Q: How can a nanobody grip a site where acidic side chains lie beside exposed hydrophobic ones, across helices and loops? The target is a YgiT-type zinc finger protein from Planctomycetota.

Target sequence: MAEEITQQNTECCTGGHSEHLCYLISQGFHLSDEQEFIILIEDAEYRCDHCGRHAKSDANLCVPMRL

Starting nanobody: QVQLVESGGGLVQAGGSLRLSCAVSGRTSDIRNVGWFRQAPGKEREFVATIFWKSGFILYADSVKGRFTISRDTAKNMVFLQMNSLKIEDTALYYCAVRDVSSRGPLLRPEGYAYWGQGTQVTVSS

Here is the predicted structure of the unmutated complex.
């Protein structure tokens, strides 16, 4: 069912979430600033419980869970 | 190392406009992004806007989006913050700051930034 996309961030970030990976990706940051984006996700210590993305800092995730 | 000098602050009426400047010097090849932060009395320093040095990618705080515009002049190593439709709550000491190649902290928090200017005061009156 919709669960195949349940971890998809359907506005996982709403306003005020400019530093979250879901927002950054929606704006193309991962393409325009690939090395900067890699720094945010390498050696990840957190995972978003909503969209499943990994990040080194919980500041970049809407619903952070420690790995 | 990088040196930062802000200018352009002052007193302005609500609804007015003001343009802040940040002159960046030193090892500018080490700069990743330049940000503006602000601190009102009794509050913590908060993110306003940033521009990435190489790509020009821009992020804004939600509270200023649509009213403030960050830009830079690559020939002069200057960063600007155009502030329109100013509100009383925009009153603060405004800082420019740099994340450099050694920075490890978050993009939108003060602890992620290695170099800071001394700040320029913006006061919005009713």
């Amino acid at each position: 069912m919709a669960e195949e996309i349940t971890q998809q961030n359907t506005e996982c970030c709403t306003g005020g979430h400019s530093e979250h990976l879901c927002y950054l990706i929606s704006q193309g940051f991962h393409l325009s600033d690939e090395q900067e984006f890699i720094i945010l996700i390498e050696d990840a210590e957190y995972r978003c419980d909503h969209c499943g993305r990994h990040a080194k800092s919980d500041a970049n995730l809407c619903v952070p869970m420690r790995l | 190392q990088v040196q930062l000098v802000e200018s352009g602050g002052g007193l302005v009426q609500a609804g007015g406009s003001l343009r802040l400047s940040c002159a960046v010097s030193g090892r500018t090849s080490d700069i990743r992004n330049v940000g503006w932060f602000r601190q009102a009395p009794g509050k913590e320093r908060e993110f306003v806007a940033t521009i990435f040095w190489k790509s020009g990618f821009i992020l804004y705080a939600d509270s200023v989006k649509g009213r403030f515009t960050i830009s830079r002049d690559t020939a002069k190593n200057m960063v600007f913050l155009q502030m329109n439709s100013l509100k009383i709550e925009d009153t603060a000491l405004y800082y420019c700051a740099v994340r450099d190649v050694s920075s490890r902290g978050p993009l939108l928090r003060p602890e992620g930034y290695a170099y800071w200017g001394q700040g320029t005061q913006v006061t919005v009156s009713s």

A: It has to cover the greasy surface while giving nearby charges a partner. All structures and binding effects here are computed, however plausible, and none is measured. Numbering is sequential along each chain, and each mutant is compared with the parent, the best design so far.

Q: In the binder's CDR2, L59 rests on the target's helical Y23 and L24. Is L59T predicted to make a weaker binder?

A: Yes, weaker, with no reliable pose. Threonine is shorter and more polar, and probably covers this hydrophobic patch poorly.

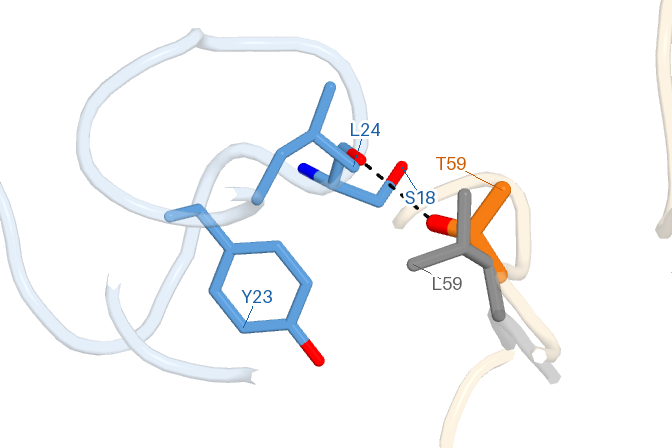
L59T near target S18, Y23 and L24, with the old side chain gray, the new one orange and target residues blue. Each close-up shows one of several predicted models, with close polar atoms joined by dashes; some don't hold up in repeat predictions, and the text doesn't count them.

Q: The binder's R32, in CDR1, forms a salt bridge with target E36, and its F57, in CDR2, lies against Q27 and F29. Does the R32H/F57L mutant lose predicted affinity?

A: Yes, a great deal, and its placement becomes uncertain. A dependable positive charge and an aromatic ring vanish together, so either could be responsible.

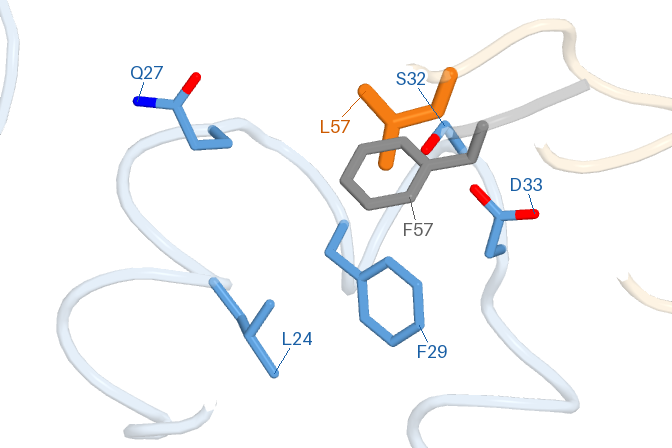
F57L near target L24, Q27, F29, S32 and D33.

Q: I58, in CDR2, has no lasting target contact. What happens to modelled binding with I58T?

A: It probably stays level. Threonine also stays clear of the target, though the binder's F52 picks up target D33. The mutation is not kept.

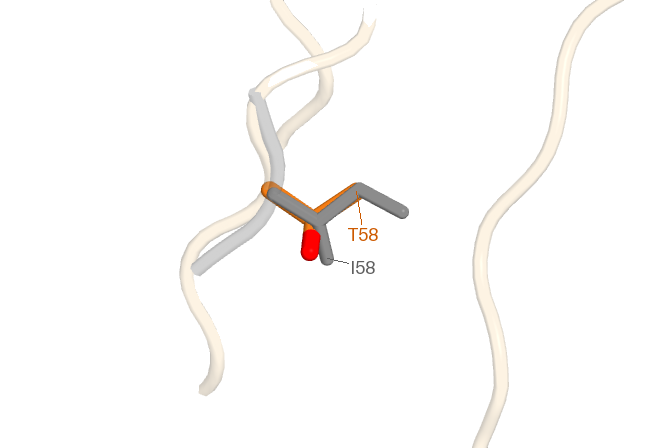
I58T, with no target residue close enough to draw.

Q: G112, in CDR3, also lacks a steady contact. Is G112Q expected to weaken binding?

A: No, to strengthen it, and this mutant becomes the parent. Glutamine makes no steady contact either, but the binder's P106 now meets target A59. Replacing a flexible glycine may settle the loop.

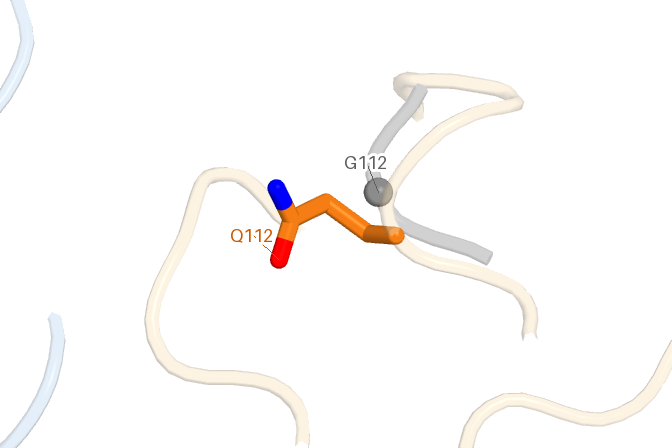
G112Q, with no target residue in drawing range.

Q: R32W/L59F replaces the binder's arginine at target E36 and its leucine at Y23 and L24. Is predicted affinity lost?

A: Yes, heavily, and no convincing pose emerges. Tryptophan cannot form the salt bridge and phenylalanine may crowd the patch, but their effects cannot be separated.

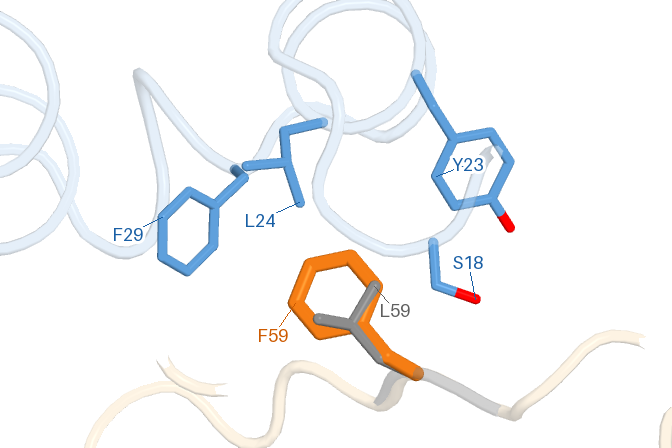
L59F laid onto the parent's pose, near target S18, Y23, L24 and F29.

Q: R109, in CDR3, only grazes target A59. What happens to modelled binding with R109Y?

A: It probably deteriorates. Tyrosine settles against A59, but the binder's L107 loses target L40 and its L108 loses S18. The local gain seems to disturb the neighboring loop residues.

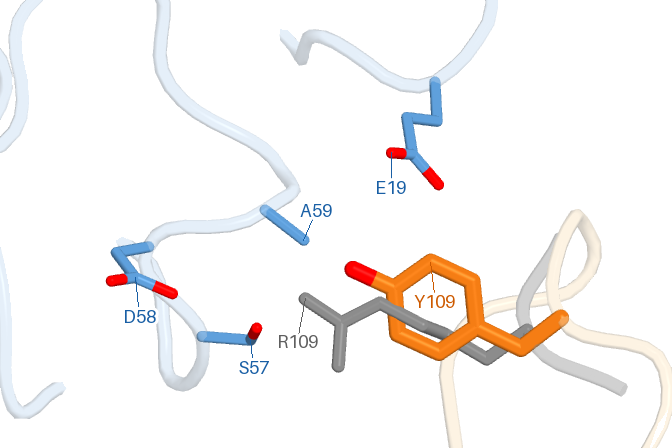
R109Y near target E19, S57, D58 and A59.

Q: R32 pairs with target E36, while R104, in CDR3, leans on target I39. Is R32E/R104Q predicted to bind more weakly?

A: Yes, far more weakly, with no dependable pose. Glutamate would likely repel E36, though losing the second arginine near an acidic surface may also matter.

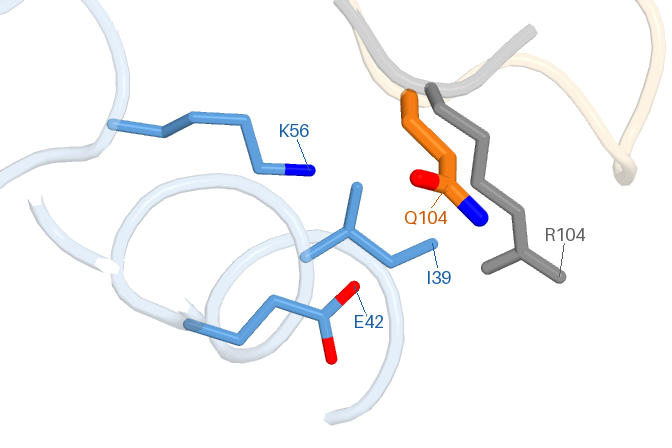
R104Q laid onto the parent's pose, near target I39, E42 and K56.

Q: L107, in CDR3, touches target F29 and L40, and its backbone hydrogen-bonds to E19. Does L107F lose predicted affinity?

A: No, affinity is roughly preserved. The ring keeps only F29, the binder's L59 and D62 gain contacts with target S18, and P106 leaves A59. These and other shifts apparently cancel, and the parent stays.

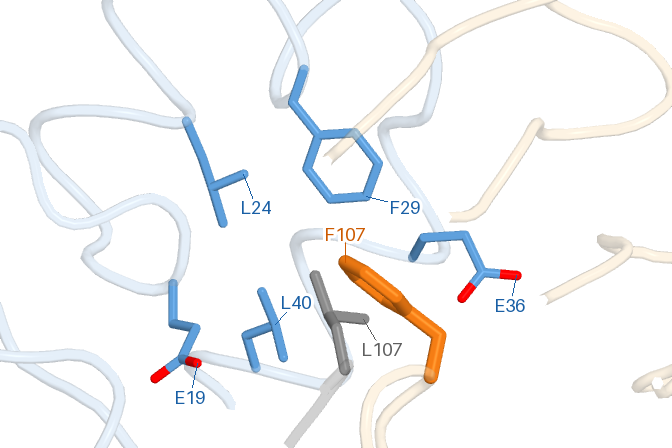
L107F near target E19, L24, F29, E36 and L40.

Q: In CDR3, S103 has no steady contact, while L108 lies on target S18 and E19, with a backbone hydrogen bond to E19. What happens to modelled binding with S103G/L108H?

A: It probably improves, and both mutations are carried forward. Histidine stays against both residues and hydrogen-bonds to S18, although the backbone bonds to E19 disappear. Its ring may suit this loop, but the glycine, while making no steady contact, could share the credit.

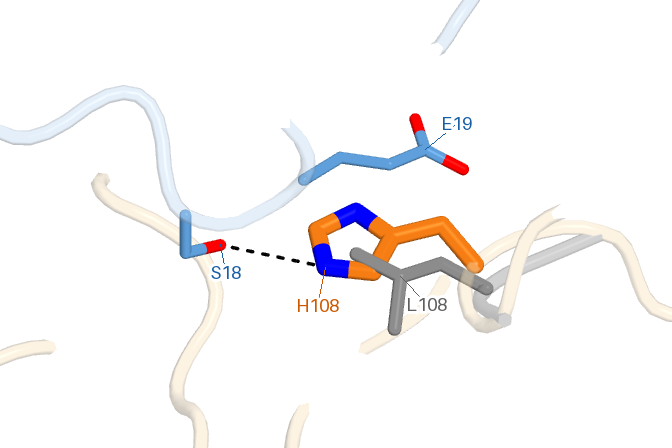
L108H beside target S18 and E19.

Q: Would L59Y, replacing the leucine against target Y23 and L24, make a weaker binder in the model?

A: Yes, much weaker, with no trustworthy pose. Since threonine also fares poorly, the spot seems to favor leucine's size and nonpolar character.

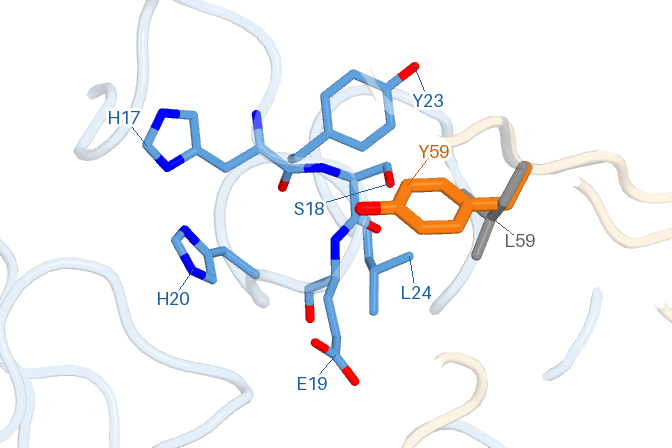
L59Y laid onto the parent's pose, near target H17, S18, E19, H20, Y23 and L24.

Q: The binder's F57 now touches target L24, Q27 and F29. Does F57Y lose predicted affinity?

A: Yes, sharply, and the pose becomes unreliable. Only a hydroxyl is added, which suggests that the ring's tip lacks room or a hydrogen-bond partner.

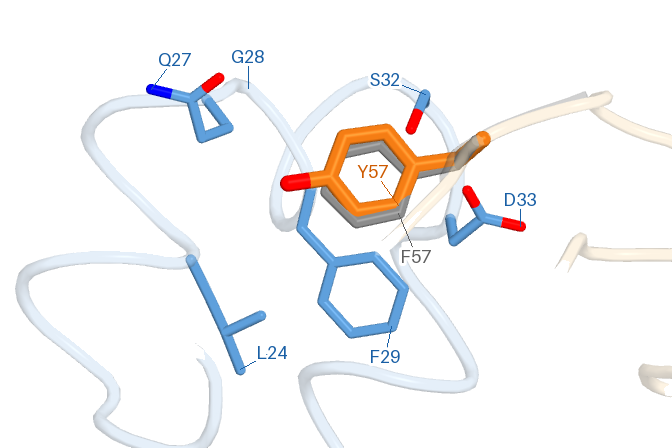
F57Y laid onto the parent's pose, near target L24, Q27, G28, F29, S32 and D33.

Q: R99, in CDR3, also forms a salt bridge with target E36. What happens to modelled binding with R99N?

A: It probably deteriorates badly. Short, neutral asparagine makes no steady contact, and the binder's F52 loses target D33. R32 presses closer to E36 but apparently cannot replace the missing charge.

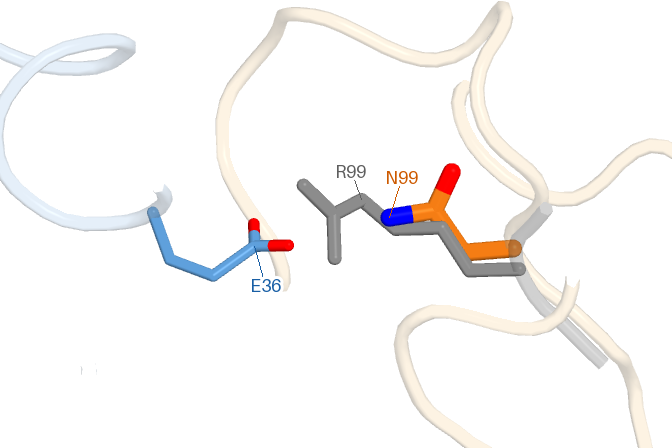
R99N near target E36.

Q: F52, in CDR2, sits against target F29, D33 and E36. Is F52Y predicted to make a weaker binder?

A: Yes, far weaker. Tyrosine keeps F29 and E36 but loses D33, while the binder's H108 leaves target S18 and L107 gains E19. The hydroxyl may nudge the whole interface, though these shifts hardly explain so large a drop.

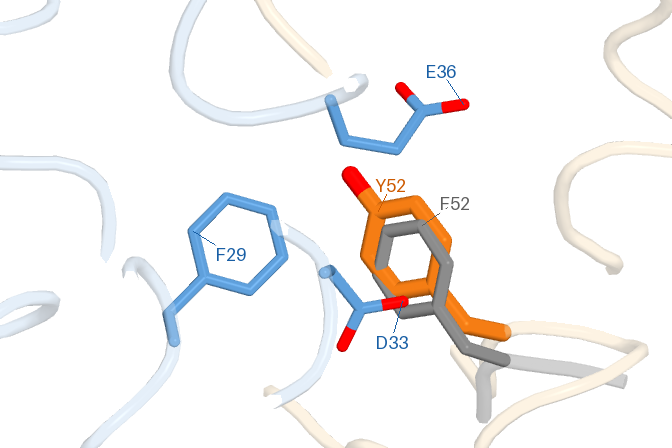
F52Y near target F29, D33 and E36.

Q: S55, in CDR2, hydrogen-bonds to target D33. Does S55W lose predicted affinity?

A: Yes, a lot, leaving no credible pose. A bulky indole probably cannot fit where a small hydroxyl meets the carboxylate.

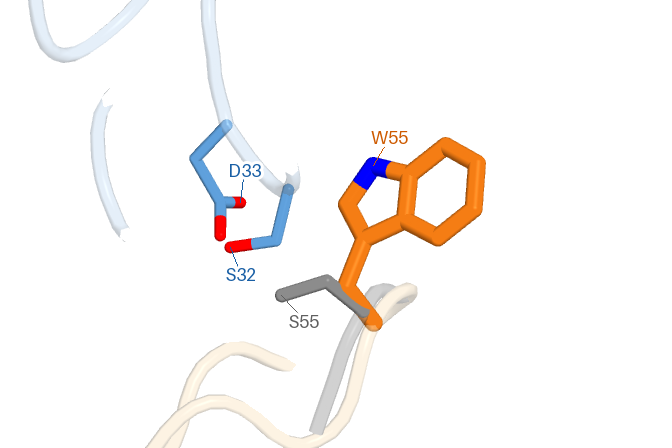
S55W laid onto the parent's pose, near target S32 and D33.

Q: F57 covers target L24, Q27 and F29, and R104 now adds a salt bridge with E42 to its I39 contact. What happens to modelled binding with F57R/R104S?

A: It probably deteriorates severely, and the placement is unresolved. A charge lands on a largely hydrophobic patch while an ion pair is removed, and either could hurt.

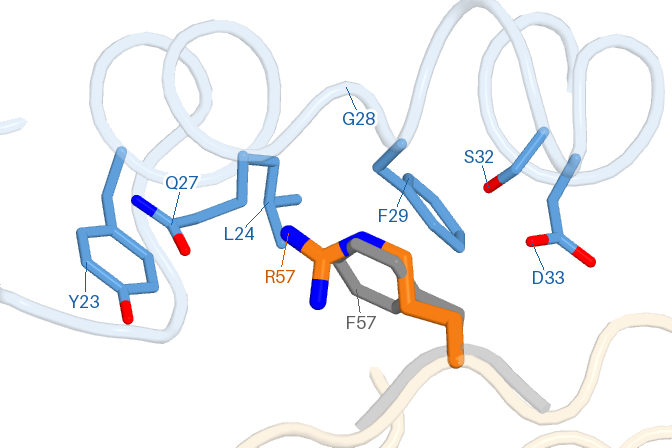
F57R laid onto the parent's pose, near target Y23, L24, Q27, G28, F29, S32 and D33.

Q: R109 only brushes target E19 and A59. Is R109I expected to weaken binding?

A: Yes. Isoleucine finds no steady contact, and the binder's H108 loses target S18. With tyrosine also predicted to be worse, arginine may help through its charge near E19 and D58, or by supporting the loop.

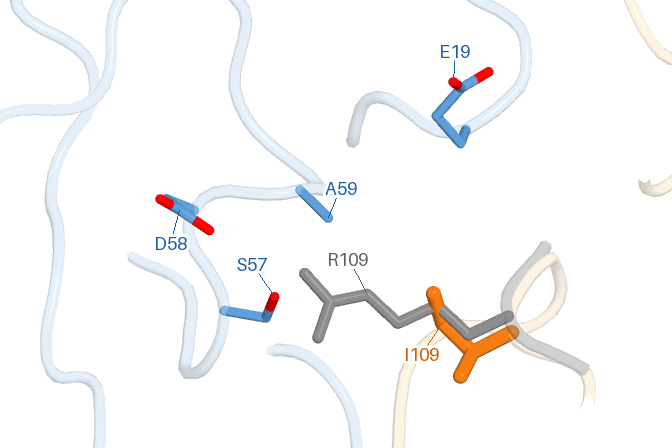
R109I near target E19, S57, D58 and A59.

Q: L107 now makes only slight contact with target F29. Does L107V lose predicted affinity?

A: Yes, greatly, and no firm pose remains. So light a contact does not explain this. Since phenylalanine is tolerated in an earlier parent, valine may be too short, or its branching next to the backbone may distort CDR3.

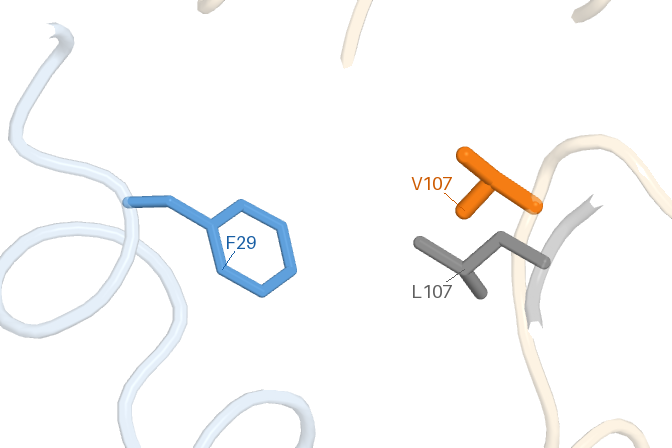
L107V near target F29.

Q: H108 lies on target S18 and E19 and hydrogen-bonds to S18. What happens to modelled binding with H108F?

A: It probably improves, making this the new parent. Phenylalanine keeps both residues covered, and the binder's framework D62 now hydrogen-bonds to S18, although F57 loses target L24. A flat ring seems to matter more here than histidine's hydrogen bond.

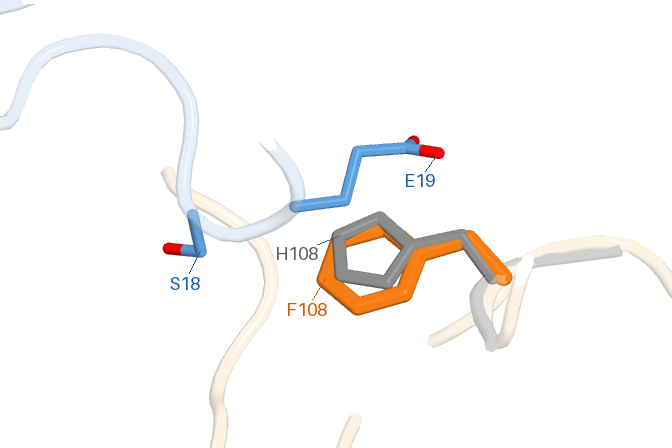
H108F beside target S18 and E19.

Q: Which design is best overall?

A: That last mutant, which differs from the start by S103G, L108F and G112Q, all in CDR3. Its predicted binding is far better than the starting design's, with moderate confidence in the interface.

Final sequence: QVQLVESGGGLVQAGGSLRLSCAVSGRTSDIRNVGWFRQAPGKEREFVATIFWKSGFILYADSVKGRFTISRDTAKNMVFLQMNSLKIEDTALYYCAVRDVSGRGPLFRPEQYAYWGQGTQVTVSS

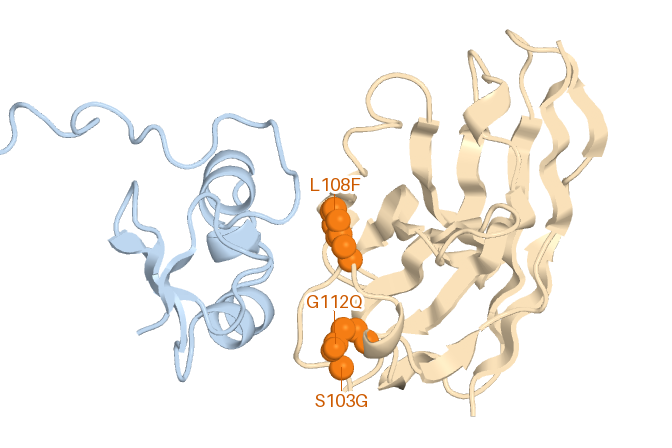
The final complex, with the target pale blue, the binder pale orange and side chains that differ from the start as orange spheres.

Q: What does this target want from a binder?

A: The predictions favor a closely fitted hydrophobic core in CDR2: F52 and F57 around target F29, and L59 on Y23 and L24. Tyrosine is disfavored at each of these binder positions, as is threonine at 59.

Around that core, they favor partners for the target's acids: a small hydroxyl at S55 for D33, and arginine at 99 for E36. The binder's R32, R104 and R109 pair with E36, E42 and D58 respectively in the final model, though R32 and R104 are only ever changed alongside other mutations.

At the target's S18 loop, they favor phenylalanine at binder position 108, with framework Y60, D62 and K65 supplying hydrogen bonds. Elsewhere in CDR3, they favor leucine or phenylalanine over valine at 107, and glutamine over glycine at 112. Above all, they argue against adding bulk at S55, removing the charge at R99, or assuming that a lightly touching CDR3 residue is free to change.